# Side-chain swaps in an antibody Fv against a bacterial RNA-binding protein

The target was an RNA-binding protein from the Terrabacteria group, or possibly one domain of it. Its site combined helical segments with neighboring loops and carried both acidic and basic side chains.

Target sequence: MSIDGDVIRLGQFLKLADVVEAGSEVKAVLASGSVSVNGEVETRRGRQLRPGDEVTLPGEQLRVG

Starting Fv: VH: QVQLVQSGAEVKKPGASVKVSCKASGYTSTERSIHWVRQAPGQGLEWMGRINPRNGDTKYAPRLQDRVTMTRDTSTSTVYMELSSLRSEDTAVYYCARWAYGVYNKSDYWGQGTTVTVSS VL: DVVMTQSPLSLPVTLGQPASISCKSSQSLLPSEGIIDLNWFQQRPGQSPRRLIYEASNRFSGVPDRFSGSGSGTDFTLKISRVEAEDVGVYYCMQDLSLPMTFGQGTRLEIK

A model of the two together, with the target as the first chain:
């Protein structure tokens, strides 16, 4: 059952994509300004993502599926 | 669907090394990090580290970093954990695991465990 | 390292009665953007561990709703509203705020 679980938060997504492993690493990566969501820099690990959103990092572009 | 299958039990003497394998099978690739967790007899769980099988990047628990090495073989979808300079306190069940971070109804996957016994 | 301390370490429970397990962290796991880096695992006898709860209060798919997690800061609780026979095992909290990830000592739940 995934009711309102169709929303993933950016910090969860980065862990799922094996970019980082711990909450402090998520905060550091986001604070560096190297992560964008739909072309705009995002620094909040709680940013809600929806299917189809694009997450961009140096050398990576990931789609929320 | 996804299975993590570990190598069999090992008996070692103090000072030796052990290398435990963890092979992923199923549709999901080896692209997610594999964590290693051990459990001494009658004791709790200890996180040892993880390896990202896509690029080989590793993070180790500081307590073990001088003795643990994690490697991967992408052609066989297998990761390895090697622990050197074994001591009796390294006697434990060693687990590999892939952890889902709580979205899209994805599941964690754990290997069956590998018993390593260090005795003189 | 963040130290996770569980109580009680041994928890005999009558079938059908509630159970409650406490976990305290040596450092605050205060929410960042509403996210608490605290997990609960179950290990049944002879089996690999299984995660029940992530982010302090969210159940994994397939985990019965009699399991619930709560807490913030340094104090966390796992509750089982009505203990069933299959709930026998050891329960661990784990923080994934910082590396190394660390577990509590475990709470052994048994039916009395």

Residues are numbered sequentially along each chain, with the binder's marked VH or VL. Each variant was made from the best design so far, called the parent. Nothing was measured: the structures were predicted, and every effect on binding was judged from a calculation on the modelled interface.

## 1. VL Leu97Ile

VL Leu97, in CDR-L3, lay against target Gly23 and hydrogen-bonded through its backbone to Gly23 and Ser24. With isoleucine, predicted binding was unchanged, and the parent stayed. The packing on Gly23 disappeared but the hydrogen bonds survived, suggesting that this packing mattered little.

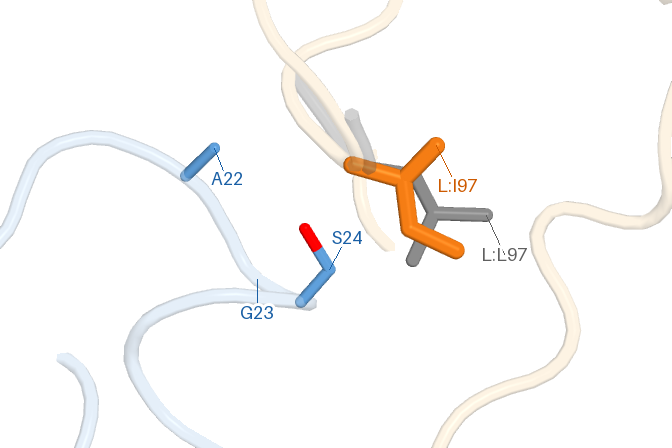
VL Leu97Ile with target Ala22, Gly23 and Ser24, showing the old side chain in gray, the new one in orange and target residues in blue. Throughout, dashed lines are the polar contacts of just the one model drawn; the description keeps to bonds found in a majority of the models.

## 2. VH Asn105His

In CDR-H3, VH Asn105 only grazed target Ser2. The calculation had no real preference between histidine and asparagine, so the swap was set aside. Histidine reached target Ile3 and Asp4, hydrogen-bonding to the latter, and VL Glu33 gained a bond to the backbone of target Arg45. These additions brought no evident benefit.

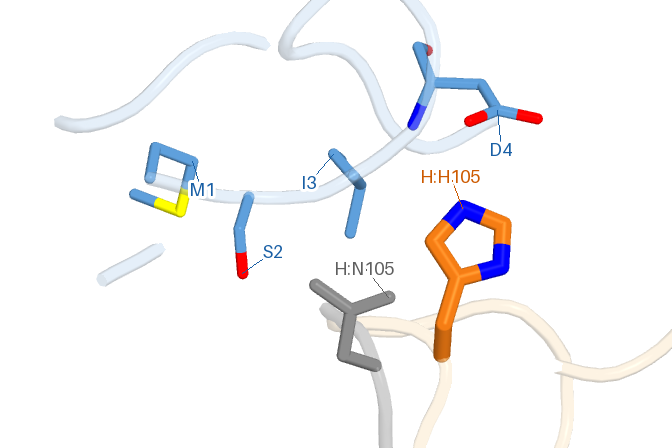
VH Asn105His beside target Met1, Ser2, Ile3 and Asp4.

## 3. VL Leu99Pro

VL Leu99 of CDR-L3 rested on target Ala22 and Glu25. The proline variant was predicted to bind about as well as the parent and was not kept. Its pose was uncertain, leaving open how the loop accommodated the ring.

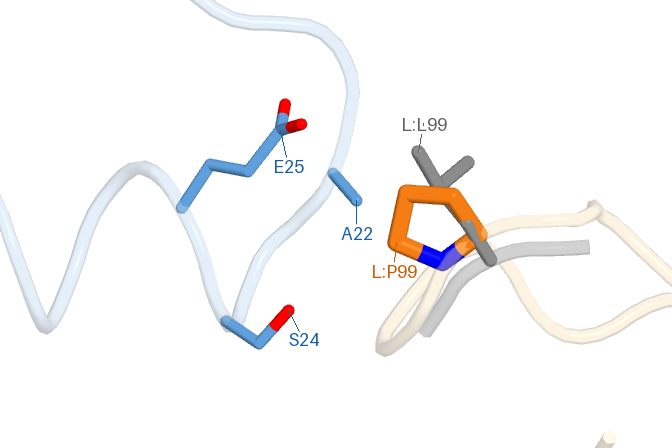
VL Leu99Pro with target Ala22, Ser24 and Glu25.

## 4. VL Ile35Phe

VL Ile35, in CDR-L1, leaned on target Arg9 and Arg45. Phenylalanine left predicted binding essentially unchanged, and isoleucine remained. The complex could not be modelled reliably enough to say whether the ring met either arginine.

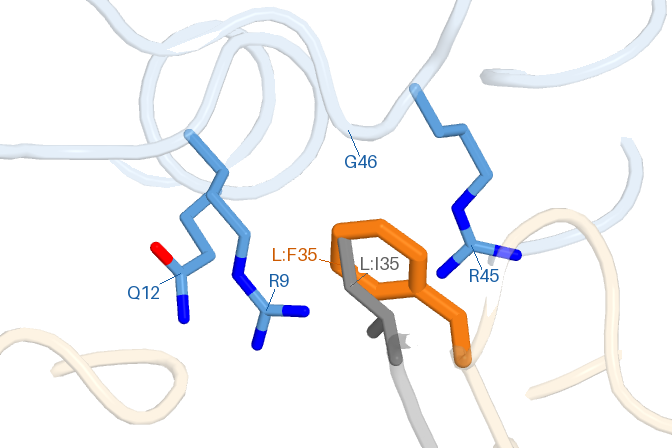
VL Ile35Phe with target Arg9, Gln12, Arg45 and Gly46.

## 5. VL Asp37Glu

Also in CDR-L1, VL Asp37 formed salt bridges with target Lys15 and Arg45. The glutamate variant was predicted to bind more weakly. No dependable pose emerged, but since the charge was conserved, the extra methylene may have put the carboxylate out of position.

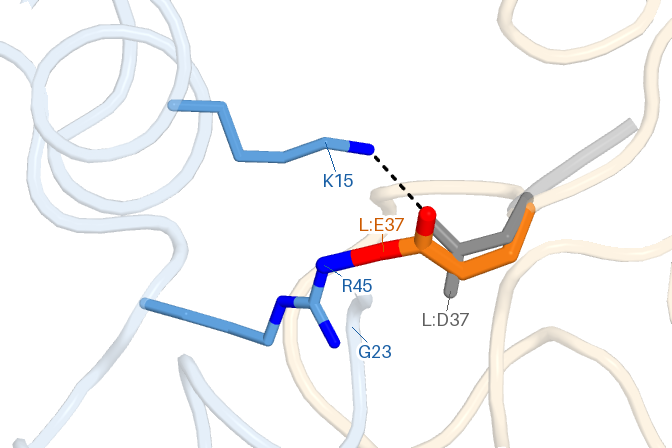
VL Asp37Glu with target Lys15, Gly23 and Arg45.

## 6. VL Ser32Gly

VL Ser32 of CDR-L1 made only glancing contact with target Lys27. Removing its side chain made no appreciable difference to predicted binding, and the parent stood. Glycine had no consistent target contact, and VL Leu97 stopped packing against target Gly23. The serine probably contributed little.

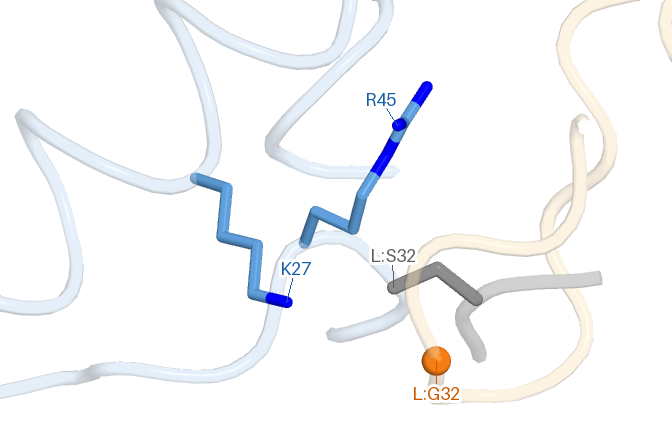
VL Ser32Gly near target Lys27 and Arg45.

## 7. VL Pro31Asp

VL Pro31 sat in CDR-L1 without a steady partner on the target. Aspartate improved predicted binding, and this variant became the parent.

The new carboxylate formed a salt bridge with target Arg45, while VL Glu33 gained hydrogen bonds to the backbone of target Arg45 and Gly46. In exchange, VL Ile35 and VL Leu97 lost their packing on target Arg9 and Gly23, respectively, and VL Glu55 lost its hydrogen bond to target Gln12. A better grip on the basic loop apparently outweighed those losses, perhaps helped by relieving proline's backbone constraint.

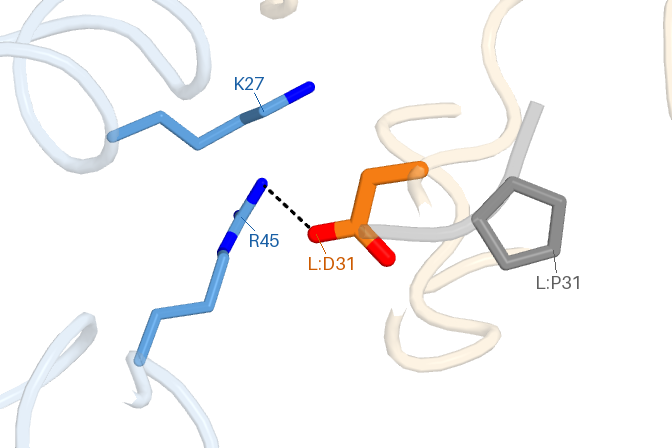
VL Pro31Asp with target Lys27 and Arg45, the old binder superimposed on the new pose.

## 8. VL Asp37Glu

In the new parent, VL Asp37 was salt-bridged to target Arg45 alone. This time glutamate was strongly disfavored by the calculation. Again there was no trustworthy pose. With VL Asp31 now sharing that arginine, there may have been even less room for a longer acid.

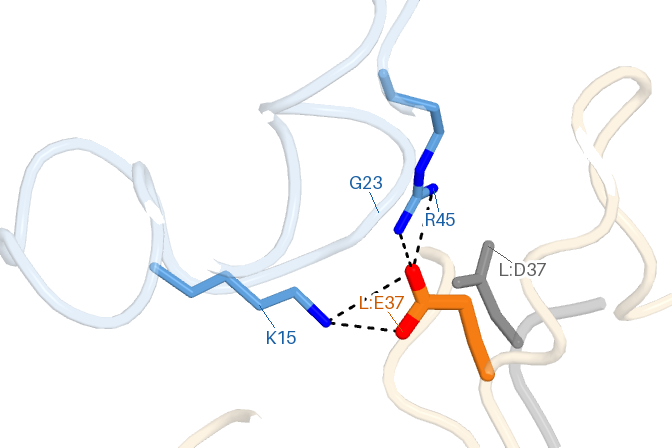
VL Asp37Glu in the VL Asp31 background, with target Lys15, Gly23 and Arg45.

## 9. VH Tyr101Asn

VH Tyr101, in CDR-H3, packed against target Lys15 and Leu16 and made a backbone hydrogen bond to Gln12. Predicted binding was reduced with asparagine. Its contacts could not be assigned with confidence, but a small amide would be unlikely to replace the ring's broad contact with the helix.

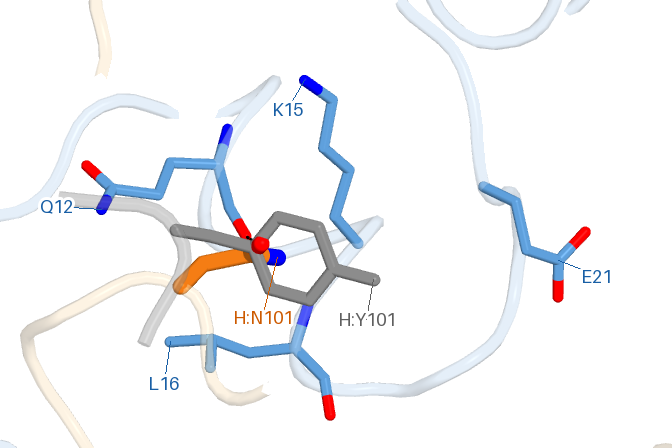
VH Tyr101Asn with target Gln12, Lys15, Leu16 and Glu21.

## 10. VL Asp96Thr

VL Asp96 of CDR-L3 paired with target Lys15 in a salt bridge and shared a main-chain hydrogen bond with Gly23. The calculation disfavored threonine. Loss of the lysine's charge partner was the likely reason, although no reliable pose was available to support it.

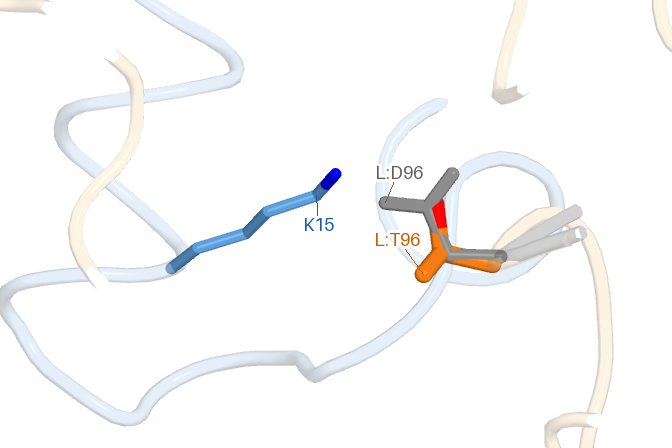
VL Asp96Thr with target Lys15, the variant superimposed on the parent's pose.

## 11. VL Met101Phe

Further along CDR-L3, VL Met101 touched target Glu21. The phenylalanine variant was predicted to bind more tightly and was carried forward. Its ring covered both Glu21 and Ala22 of the target, while VL Leu99 gave up its contact with Ala22. A flat, rigid side chain probably fitted this loop better than flexible methionine.

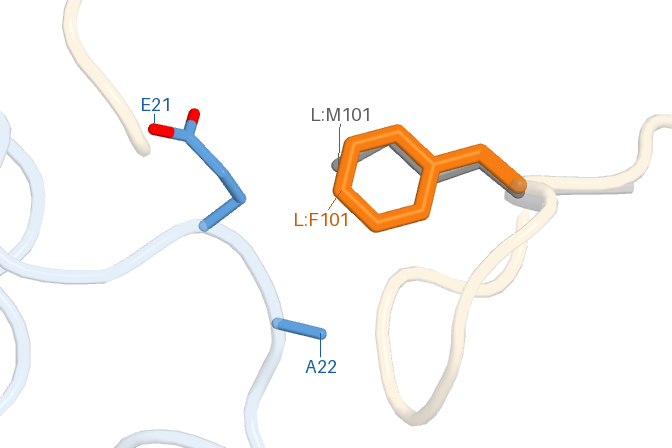
VL Met101Phe beside target Glu21 and Ala22.

## 12. VH Gly102Val

VH Gly102, in CDR-H3, just brushed target Gln12. Valine reduced predicted binding. It made the same marginal contact, and VL Leu99 regained target Ala22, so the contacts did not explain the loss. The loop may need a backbone conformation that suits glycine.

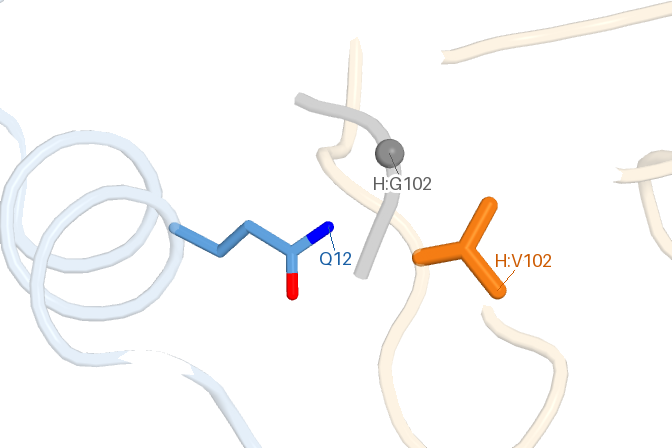
VH Gly102Val near target Gln12.

## 13. VL Ile35Trp

By now VL Ile35 packed against target Arg45 only. With tryptophan there, the Fv was predicted to bind more weakly. The indole spread over target Arg9, Gln12, Arg45 and Gly46, and VL Leu99 recovered target Ala22, but VL Asp31 lost a contact with target Lys27. Phenylalanine had been neutral in an earlier parent, so the still larger ring may have disturbed CDR-L1's fit.

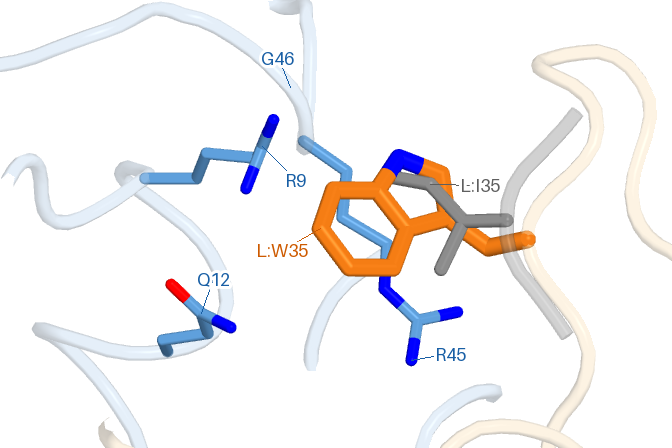
VL Ile35Trp with target Arg9, Gln12, Arg45 and Gly46.

## 14. VL Leu97Thr

VL Leu97 still held target Gly23 and Ser24 through backbone hydrogen bonds. Threonine was disfavored by the calculation. Those bonds all persisted, and VH Tyr104 picked up target Ser2, so the contacts offered no clear cause. Given the earlier tolerance of isoleucine, a larger nonpolar side chain may help support this loop.

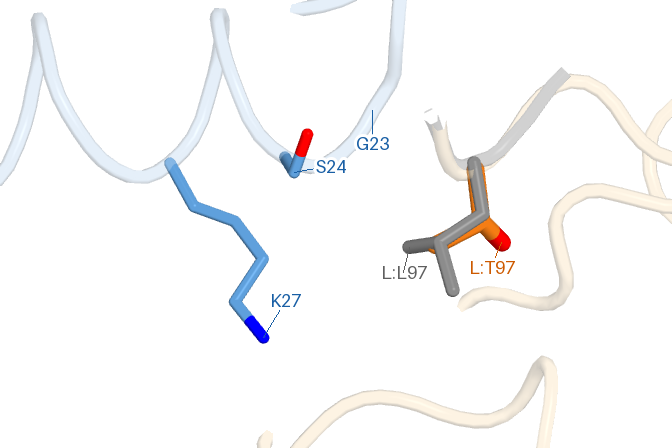
VL Leu97Thr with target Gly23, Ser24 and Lys27.

## 15. VL Glu33Ser

VL Glu33 of CDR-L1 lay along target Arg44 and Arg45 and hydrogen-bonded to the backbone of Arg45 and Gly46. Predicted binding was reduced by the swap. Serine scarcely reached Arg45 and Gly46, although VH Val103 gained contact with target Ile3. Glutamate's length and charge probably both suited this basic loop.

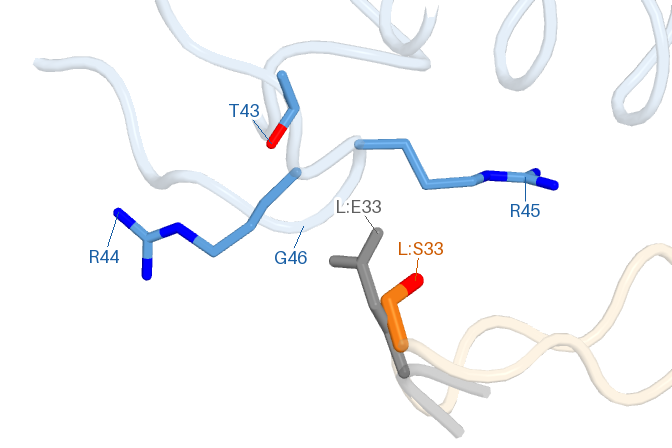
VL Glu33Ser with target Thr43, Arg44, Arg45 and Gly46.

## 16. VL Phe101Asp

The ring of VL Phe101 sat against target Glu21 and Ala22. The aspartate variant was predicted to bind far more weakly. Its pose was unresolved, but the swap presumably removed the nonpolar surface that methionine and phenylalanine had supplied and put a negative charge beside target Glu21.

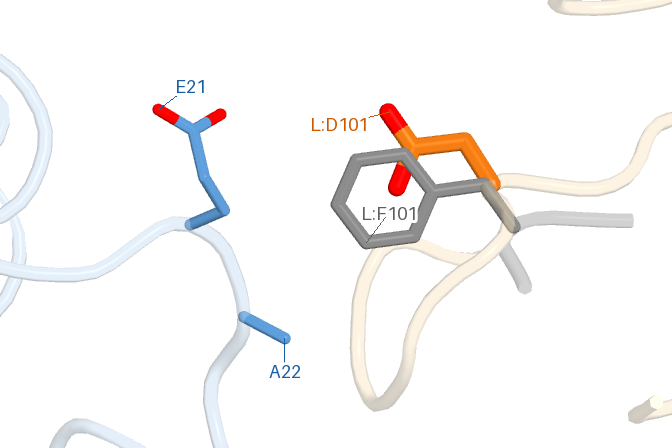
VL Phe101Asp with target Glu21 and Ala22.

## 17. VH Asn52Ile

VH Asn52, in CDR-H2, had packed against target Asp18 and bonded to its backbone at the start, but hardly touched it in this parent. Isoleucine greatly improved predicted binding and was kept. It packed against Asp18, and the framework residue VL Tyr54 came into contact with target Gln12. Replacing an underused amide with a snug nonpolar group may have helped, though these modest contact changes did not fully explain so large a gain.

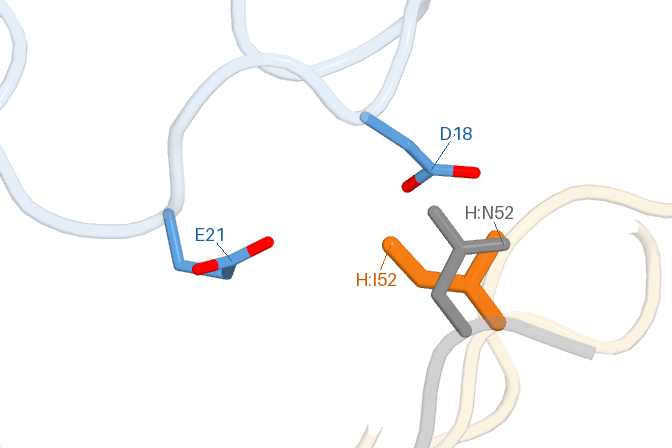
VH Asn52Ile with target Asp18 and Glu21.

## The final design and what the target wants

The best design combined VL Pro31Asp/Met101Phe with VH Asn52Ile. It had a confidently modelled interface and was predicted to bind much more tightly than the start.

Final Fv: VH: QVQLVQSGAEVKKPGASVKVSCKASGYTSTERSIHWVRQAPGQGLEWMGRIIPRNGDTKYAPRLQDRVTMTRDTSTSTVYMELSSLRSEDTAVYYCARWAYGVYNKSDYWGQGTTVTVSS VL: DVVMTQSPLSLPVTLGQPASISCKSSQSLLDSEGIIDLNWFQQRPGQSPRRLIYEASNRFSGVPDRFSGSGSGTDFTLKISRVEAEDVGVYYCMQDLSLPFTFGQGTRLEIK

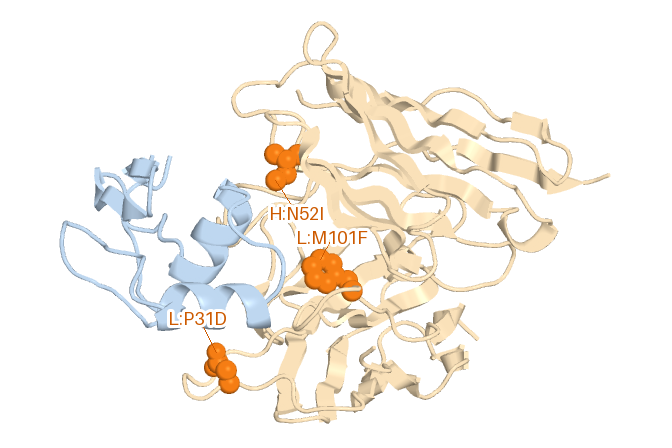
The final complex, with the target in pale blue, the binder in pale orange and side chains that differ from the start as orange spheres.

The predictions favored acids facing the target's basic residues: VL Asp31, Glu33 and Asp37 around target Arg45, and VL Asp96 opposite target Lys15. Length mattered too, with aspartate preferred over glutamate at VL 37 in both backgrounds.

Along the target's Asp18 to Ala22 loop, they favored nonpolar packing from VH Ile52 and VL Phe101. Nearby, VH Arg50 and Lys59 formed salt bridges with target Glu21, and Lys59 with target Glu25 as well, though neither binder position was varied. Against the helix bearing target Gln12, Lys15 and Leu16, the preferred residues were aromatic VH Tyr101 and small VH Gly102. VL 97 gripped target Gly23 and Ser24 mainly by its backbone, yet the calculation favored a nonpolar side chain there.

The predictions argued against an acid at VL 101, tryptophan at VL 35, valine at VH 102, and small neutral polar residues at VL 33, VL 96, VL 97 or VH 101. Extra contacts alone did not ensure tighter predicted binding.